Nanobody substitutions against a halobacterial DNA methyltransferase

The target is a DNA methyltransferase from Halobacteria, possibly a single domain of it: MQTHLSLAYDYRTPTPPDLDDDIRTPHALVETFLREYTDPGDTVFDPFAGYGTTLRVAERLDRTPYGLEYETDRVEYITEHVDAPANVRQGDVREFDGDWLPPIDCCFTSPPFMVRADHRNPFRNYTGESSYDQYLDDVEAAFGRVASVLAPGGHAVVDIVNMKYERRVTPLAWDVADRVGNVLDFEGEVVVAWESVAGDGPLDADRDASVADPTGGVYGYGYDHSYCLVFRNPEN

The starting binder is a 116-residue nanobody: QVQLVESGGGLVQPGGRLRLSCAASGFIFPFYNMQWYRQSPGTERELVAAISAGGDRTDYGDSVKGRFTISRDNAKTTVYLEMNSLKPEDTATYYCSAFGRQAAYWGRGTQVTVSS

The two are predicted to dock like this:
């Protein structure tokens, strides 16, 4: 695979009846990586399934998706929108029981993020006092569990960003690469450059494709690109 | 916890002005697109105005275009709606919302009543 991709980002402001829609991983991003790292019939896992974008793309590509999601209302949403609702479970990625999973050929996911100055850790249900270092420990633990369900030679792809606003940077992509590299073999990053596309929605009407951040800051977090970090489970 | 707190609603005569504010906390404000929606009893919520996370793009519902202006102040983590030339049809509960990669958030709303 090339280590640099250019993909269209097509944000639309939610309007009725789809007010529950959220920002989610572009389908083209998921499709690109699933076609690279899997064949039809292969198993795909998203341990941070969200609203199920990875699972739905996997089904469209004739892969067999599995998903884990902590929020019960999101699990309910996913099970109404996928072909195989029994393959989606509620659970905590750091400590889930993997016995219901086959060996996984590819994990594609976007984990929850934390800014360095924040004290609320998504892995601790945003409760109590926490830190960025503790968050990174939780990331490592989560991907240690993912490693335990990956087939030998299977891949994990992490869709992630560095976060820049004002004059502060959280180098999240690099810190996550370092920590996940303790439990899986880091094969490298793929830079995904985002290009804007003229749309027909209210916010995206007459959008100028020459804007430096085509995501409006929402997906790139102050950058016009993001990273997909590629990891491999050793064959033995 | 995340909070979006609207203020500035009230009773105003047709042709009048109001400025709504939405104070945001509990998330990284510059990473979210901000919107105002409104809803009258018996109707669906409708988009009034939107502003991009970077503040460089805005859009408006057709019925308010040219009369309302959305803006944001990232240092104060606040989004505003300047409402001019108000009409009885603008009577509604106005909701602030934040939409980002990781989540969407909604305020509790503030009432605007335009009546002679």
């Amino acid at each position: 695979m090339q280590t640099h991709l250019s993909l269209a980002y097509d944000y639309r402001t939610p309007t009725p009846p789809d007010l529950d829609d959220d920002i989610r991983t572009p389908h083209a991003l998921v499709e690109t990586f699933l076609r690279e790292y899997t064949d039809p019939g292969d198993t795909v896992f998203d341990p941070f399934a969200g609203y199920g974008t990875t699972l739905r793309v996997a089904e469209r590509l004739d892969r067999t998706p599995y998903g884990l999601e902590y929020e019960t209302d999101r699990v309910e949403y996913i099970t109404e929108h996928v072909d195989a609702p029994a393959n989606v479970r509620q659970g905590d990625v750091r400590e889930f029981d993997g016995d219901w999973l086959p060996p996984i050929d590819c994990c594609f996911t976007s984990p929850p993020f934390m800014v360095r100055a924040d004290h609320r850790n998504p892995f601790r249900n945003y409760t109590g006092e926490s830190s960025y270092d503790q968050y990174l420990d939780d990331v490592e633990a989560a991907f240690g569990r993912v490693a335990s369900v990956l087939a030998p030679g299977g891949h994990a792809v992490v869709d992630i960003v560095n976060m820049k606003y004002e004059r502060r940077v959280t180098p999240l992509a690099w810190d996550v690469a370092d920590r996940v590299g303790n439990v899986l073999d880091f094969e490298g990053e793929v830079v995904v450059a985002w290009e804007s596309v003229a749309g027909d929605g209210p916010l995206d009407a007459d959008r100028d494709a020459s804007v430096a951040d085509p995501t409006g800051g929402v997906y790139g977090y102050g950058y016009d690109h993001s990273y997909c970090l590629v990891f491999r489970n050793p064959e033995n | 916890q995340v909070q979006l707190v609207e203020s500035g609603g009230g009773l105003v005569q047709p042709g009048g002005r109001l400025r709504l504010s939405c104070a945001a906390s509990g998330f990284i404000f510059p990473f979210y697109n901000m919107q105002w929606y409104r809803q009258s009893p018996g109707t669906e919520r409708e988009l009034v105005a939107a502003i991009s996370a970077g503040g460089d793009r805005t859009d408006y519902g057709d019925s308010v275009k040219g009369r309302f202006t959305i803006s944001r102040d990232n240092a104060k983590t606040t989004v505003y709606l300047e409402m001019n030339s108000l009409k009885p049809e603008d009577t509604a509960t106005y909701y602030c919302s934040a939409f980002g990669r990781q989540a969407a958030y909604w305020g509790r709303g503030t009432q605007v009543t335009v009546s002679s």

Numbering is sequential along each chain, without an antibody scheme. The nanobody's CDR1 initially lies against target Val115, Met163, Tyr165 and Tyr221, and CDR2 against Pro202, Leu203 and Arg207. CDR3 reaches Ser110, Phe113 and Asp159, while the framework covers the target's Thr13 to Leu19 stretch. All structures and binding outcomes here are computed, and none is measured.

Variant 1. The nanobody takes Phe31 to Gly, Gly54 to Arg, Asp56 to Arg and Phe99 to Pro. Phe31 rests on target Met163, Tyr165 and Tyr221, and Phe99 on Tyr11, Pro14 and Ile23; the others graze Gly216 and Val211. Predicted affinity decreases sharply, and no reliable pose emerges. Removing two packed rings is a plausible cause, though the added positive charges could also matter.

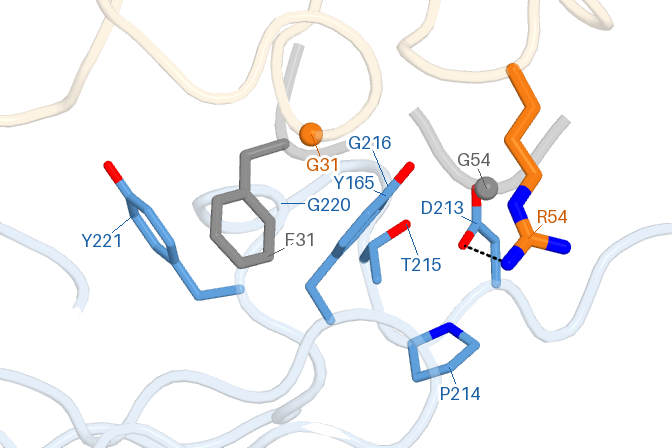
Phe31 to Gly and Gly54 to Arg near target Tyr165, Gly216 and Tyr221, with old side chains gray, new ones orange and target residues blue. Dashes in these pictures mark polar contacts in a single prediction; the text follows the consensus of the predictions, so the two can differ.

Variant 2. Ile28 to Tyr, Phe31 to Val and Gln102 to Val come together. Ile28 contacts target Val115, Phe31 its methionine and tyrosines, and Gln102 lies against Pro112 and Phe113, hydrogen-bonding to the latter's backbone. By the score this is far inferior to the start, with no dependable placement. Valine can supply neither a ring's broad face nor an amide's hydrogen bond, and either loss might contribute.

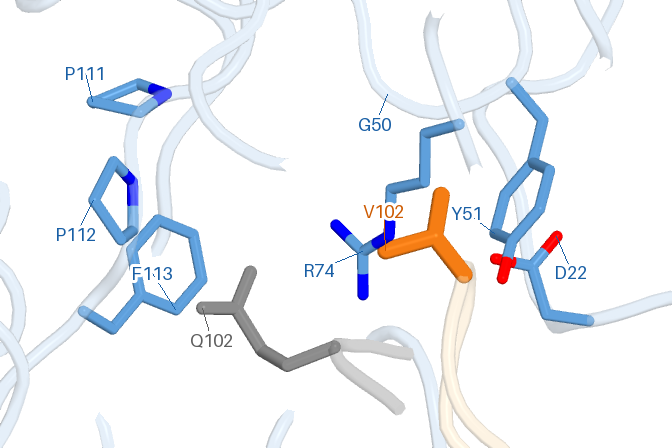
Gln102 to Val, overlaid on the earlier pose, beside target Pro112 and Phe113.

Variant 3. The substitutions are Gly26 to Tyr, Asn33 to Val, Arg57 to Met and Gly100 to Tyr. Gly26 brushes target Arg120, and Gly100 brushes Ile23 and Val218. Asn33 hydrogen-bonds to Tyr11, while Arg57 sits against the like-charged Arg207. There is a large decrease in predicted affinity, and the docking is uncertain. Tyrosines may not fit where glycines were, and valine cannot make the bond to Tyr11.

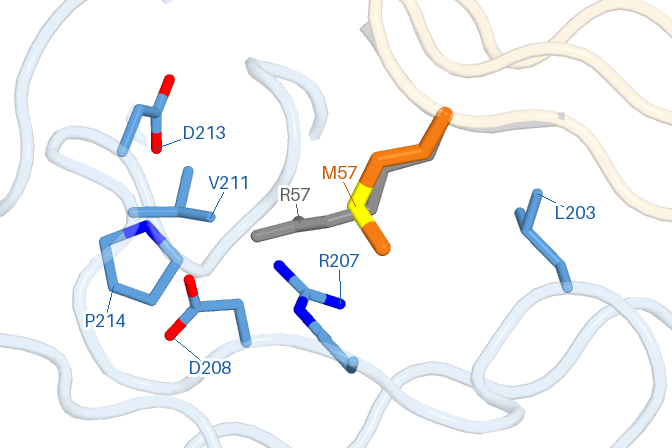
Arg57 to Met, overlaid on the earlier pose, near target Leu203 and Arg207.

Variant 4. Arg57 to Ser accompanies Phe99 to Leu and Arg101 to Gly. Arg57 faces target Arg207, and Phe99 covers Tyr11, Pro14 and Ile23. Arg101 forms a salt bridge with Asp159, hydrogen-bonds to Ser110 and lies against Phe113, Tyr219 and Tyr221. Predicted affinity decreases. In a shifted pose, Ser57 bonds to target Ser210 and Leu99 meets Pro214, but Gly101 only skims Thr215 and Tyr219. Losing the arginine's network probably outweighs the new contacts.

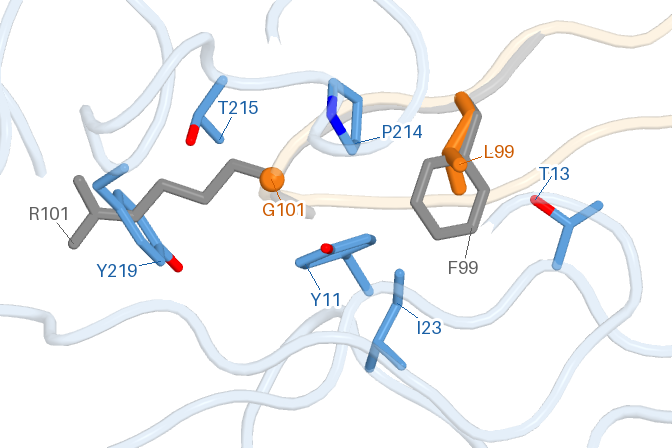
Arg101 to Gly and Phe99 to Leu, with the old binder overlaid on the new pose, near target Pro214, Thr215 and Tyr219.

Variant 5. Here Gly26 to Lys joins Phe31 to Ile and Asp59 to Pro. Gly26 is near target Arg120, Phe31 occupies its patch around Tyr165, and Asp59 touches Pro202 and Leu203. The variant is much inferior by the score and has no trustworthy pose. Hydrophobicity alone may be insufficient at 31, although a lysine near an arginine, or proline's backbone constraint, could also be responsible.

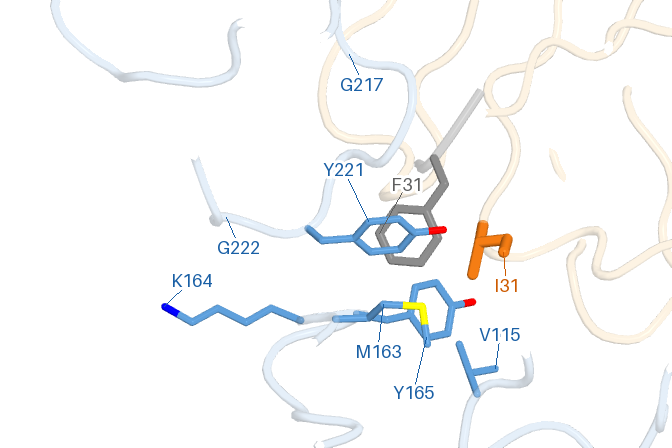
Phe31 to Ile among target Met163, Tyr165 and Tyr221.

Variant 6. This one combines Ile28 to Leu, Pro30 to Ala, Arg57 to Lys and Gly100 to Phe. The first three residues contact target Val115, Tyr165 and Arg207 respectively, and Gly100 lightly meets Ile23 and Val218. Predicted affinity decreases steeply, again without a settled complex. As in variant 3, a ring replaces Gly100, which suggests limited room there.

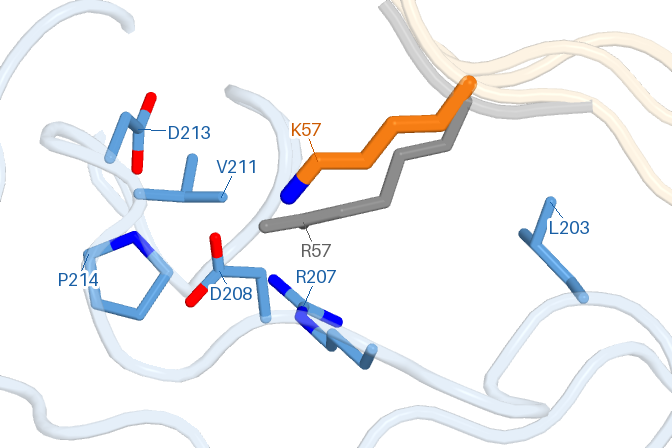
Arg57 to Lys, overlaid on the earlier pose, near target Arg207 and Asp208.

Variant 7. The changes are Gly26 to Tyr, Phe31 to Thr and Gln35 to Thr. Gly26 and Gln35 make only glancing contacts, with target Arg120 and with Tyr11 and Thr13, whereas Phe31 is well packed. The score places it far below the start, and its pose is unreliable. Every smaller, nonaromatic replacement of Phe31 has now accompanied a collapse, though none comes alone.

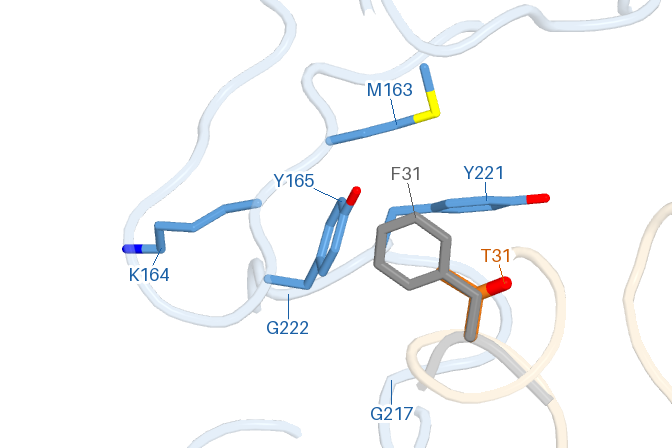
Phe31 to Thr, overlaid on the earlier pose, beside target Met163, Tyr165 and Tyr221.

Variant 8. Gly26 to Asp is made with Ile28 to Leu and Phe99 to Ile. The old residues touch target Arg120, Val115, and the Tyr11, Pro14 and Ile23 group respectively. Predicted affinity increases, making this the best design so far. Leu28 now meets target Phe113, Ile99 retains Tyr11 and Pro14, and nanobody Phe27 gains Val115 and Ala117. Better seating of CDR1 may explain the gain, despite Asp26 lying near the target's similarly charged Asp118.

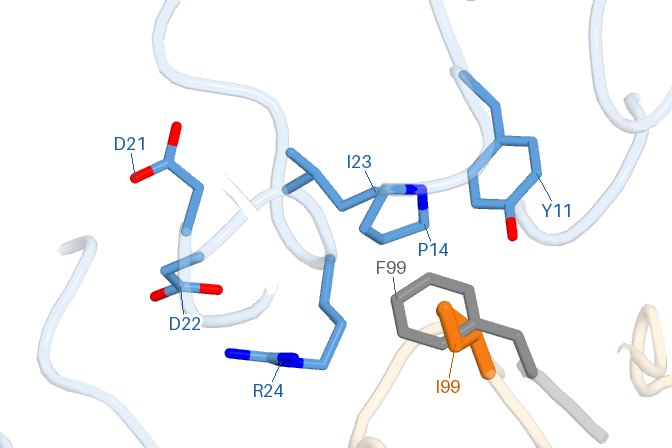
Phe99 to Ile near target Tyr11, Pro14 and Ile23.

Variant 9. Onto variant 8 go Pro30 to Val, Arg57 to Lys and Ala103 to Glu. Pro30 lies on target Tyr165, Arg57 now just grazes Pro202, and Ala103 contacts Tyr51. The result is superior by the score, and all three are carried forward. Val30 keeps Tyr165, Lys57 has no consistent partner, and Glu103 lies against Gly50 and Tyr51, bonding to the latter's backbone. The pose moves, and the nanobody's first three residues gain hydrogen bonds to target Tyr126, Arg74 and Asn125, which may account for much of the improvement.

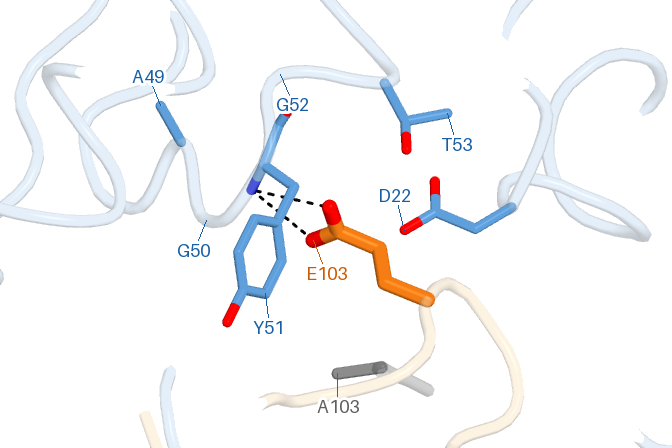
Ala103 to Glu, with the old binder overlaid on the new pose, beside target Gly50 and Tyr51.

Variant 10. Next come Leu28 to Thr, Tyr32 to Met, Gly100 to Ala and Gln102 to Ala. Leu28 contacts target Phe113 and Met163, Tyr32 lies on Tyr221, Gly100 skims Tyr9, and Gln102 hydrogen-bonds to Asp159. Predicted affinity increases again, and this becomes the best design so far. Thr28 keeps Phe113, and Ala100 settles against Tyr221 as Met32 largely withdraws. Ala102 touches target Pro26 and bonds through its backbone to Arg24. Small side chains flanking Arg101 may let CDR3 fit more closely, even though Glu103 loses its hydrogen bond.

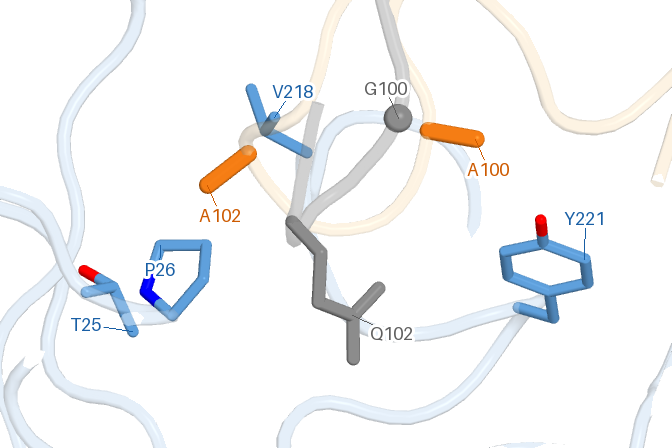
Gln102 to Ala and Gly100 to Ala, with the old binder overlaid on the new pose, near target Pro26 and Tyr221.

Variant 11. Variant 10 receives Asp26 to Asn, Phe27 to Ile, Ile51 to Asn and Tyr105 to His. Asp26 contacts target Tyr126, and Phe27 spans Val115, Asp118 and Tyr165. Ile51 hardly reaches Leu203, while Tyr105 rests on Tyr51. A large decrease in predicted affinity follows, with no credible pose. The contacts do not identify a cause; nanobody position 51 usually points into the fold, so asparagine there might unsettle CDR2.

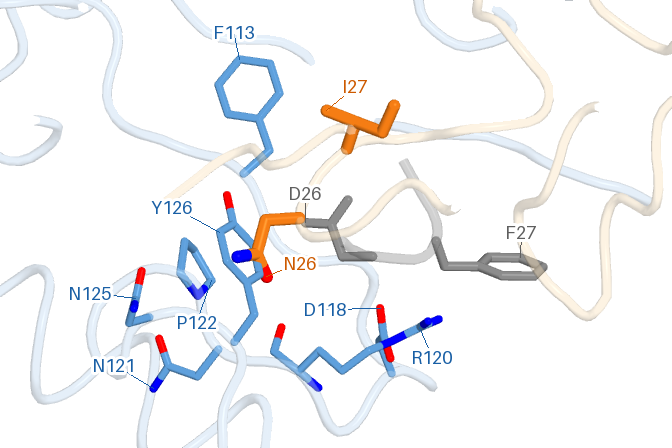
Phe27 to Ile and Asp26 to Asn, overlaid on the earlier pose, near target Asp118, Arg120 and Tyr126.

Variant 12. Asp26 to Gly and Ile99 to Phe restore two starting residues, alongside Ala100 to Val. The outgoing side chains touch target Tyr126, Pro14 and Tyr221 respectively. This is far inferior to variant 10 by the score. Gly26 makes a backbone bond to Tyr126 and Phe99 keeps Pro14, but Val100 scarcely reaches Tyr221. The pose shifts, costing Phe27 its Val115 contact and Asp118 bond, and Gln3 its bond to target Asn125. The reversions may undo the seating gained in variant 8.

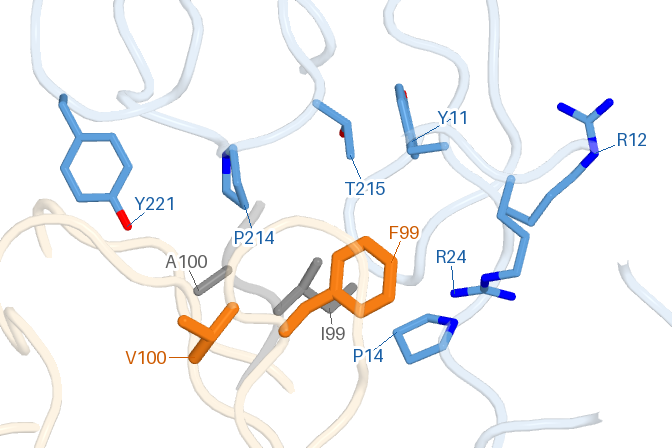
Ile99 to Phe and Ala100 to Val near target Pro14 and Tyr221.

Variant 13. The set is Phe27 to Ile, Lys57 to Ser, Ile99 to Ser and Tyr105 to Gly. Phe27 covers target Val115, Asp118 and Tyr165, Lys57 brushes Leu203, Asp206 and Arg207, Ile99 contacts Pro14, and Tyr105 contacts Tyr51. Against variant 10, predicted affinity decreases. Ile27 loses Tyr165, Ser57 remains peripheral, Ser99 still reaches Pro14, and Gly105 nearly leaves Tyr51. Less nonpolar surface at 99 and 105 is a reasonable explanation.

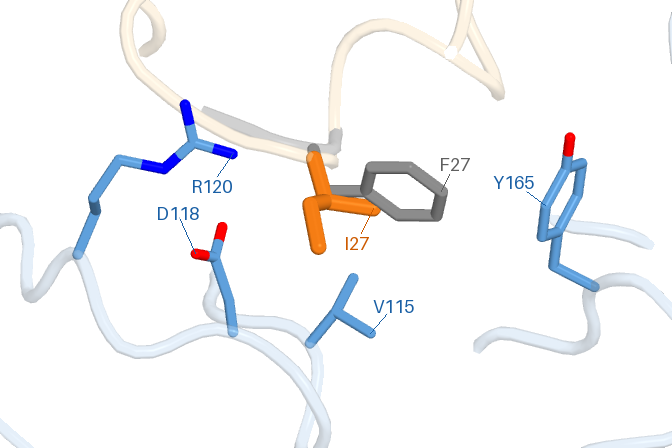
Phe27 to Ile beside target Val115, Asp118 and Tyr165.

Variant 14. Phe27 to Gln is combined with Phe31 to Tyr and Ala100 to Val. Phe27 lies on target Val115, Asp118 and Tyr165, Phe31 on Met163, Lys164, Tyr165 and Tyr221, and Ala100 on Tyr221. Predicted affinity is essentially unchanged, so variant 10 stays. Tyr31 and Val100 preserve their predecessors' contacts. Gln27 loses Tyr165 but keeps Val115 and the backbone bond to Asp118. A ring thus seems dispensable at 27, and Val100 alone is unlikely to explain variant 12.

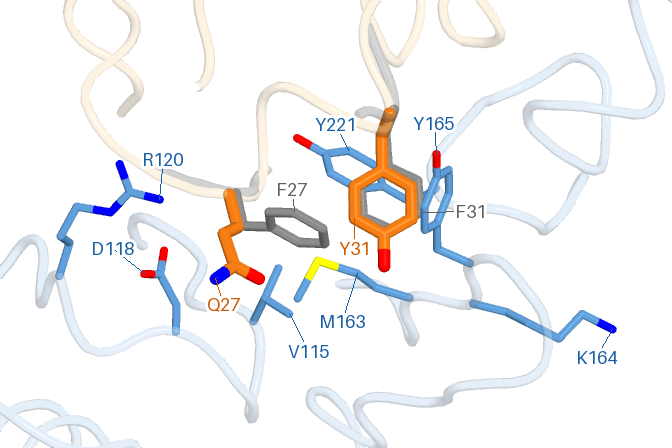
Phe31 to Tyr and Phe27 to Gln near target Val115, Asp118, Met163, Tyr165 and Tyr221.

Variant 15. Phe27 to Gly and Phe31 to Tyr change the same two CDR1 rings, together with Arg101 to Gln. Arg101 pairs with target Asp159, hydrogen-bonds to Ser110, Val218 and Tyr219, and lies against Tyr219 and Tyr221. The variant is inferior by the score. Tyr31 holds its contacts, Gly27 retains only its backbone bond to Asp118, and Gln101 touches just Phe113. A shorter, neutral side chain cannot make the salt bridge, which probably matters, though the lost packing at 27 may contribute.

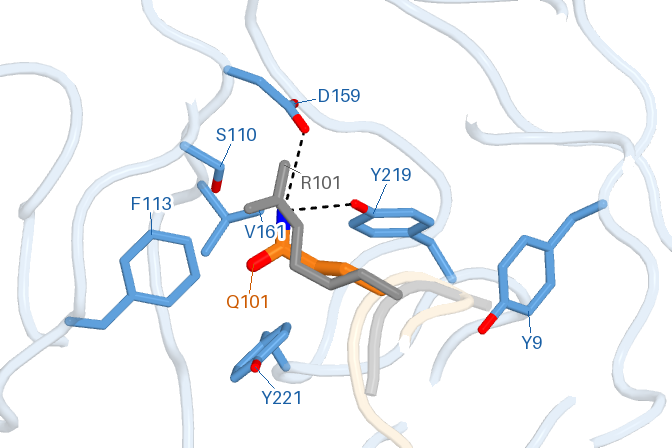
Arg101 to Gln near target Ser110, Phe113, Asp159 and Tyr219.

The best design overall is variant 10, which accumulates the substitutions of variants 8, 9 and 10. It has a confidently modelled interface and is far superior to the start by the score: QVQLVESGGGLVQPGGRLRLSCAASDFTFVFMNMQWYRQSPGTERELVAAISAGGDKTDYGDSVKGRFTISRDNAKTTVYLEMNSLKPEDTATYYCSAIARAEAYWGRGTQVTVSS

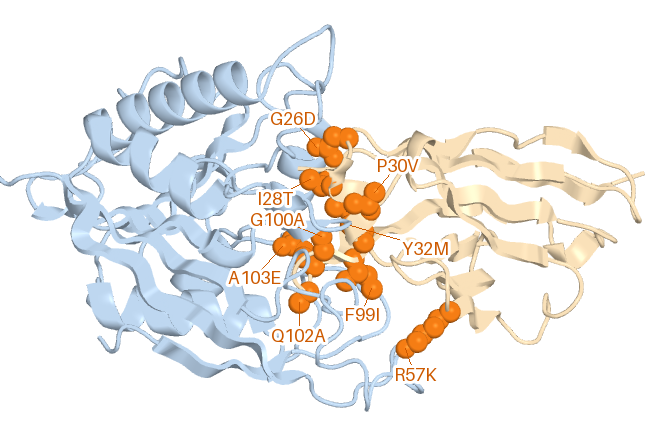
The final complex, with the target pale blue, the binder pale orange and side chains that differ from the start as orange spheres.

For this target, the predictions favor two main anchors: Phe or Tyr at nanobody position 31, against target Met163, Lys164, Tyr165 and Tyr221, and Arg101, paired with target Asp159 between Ser110 and Tyr219. Around the arginine they favor Ile99 on target Pro14, Ala or Val at 100 against Tyr221, Ala102 by Pro26, and Tyr105 on Tyr51. CDR1 appears well served by Asp26, Thr28 and Val30, with Phe or Gln at 27 covering target Val115. The nanobody's first three residues add hydrogen bonds, while position 57 makes little contact.

The predictions argue against nonaromatic residues at 31, rings at 100, replacing Arg101, and stripping side chains from 99 and 105 together. Every substitution comes in a group, so these preferences are inferences from recurring patterns.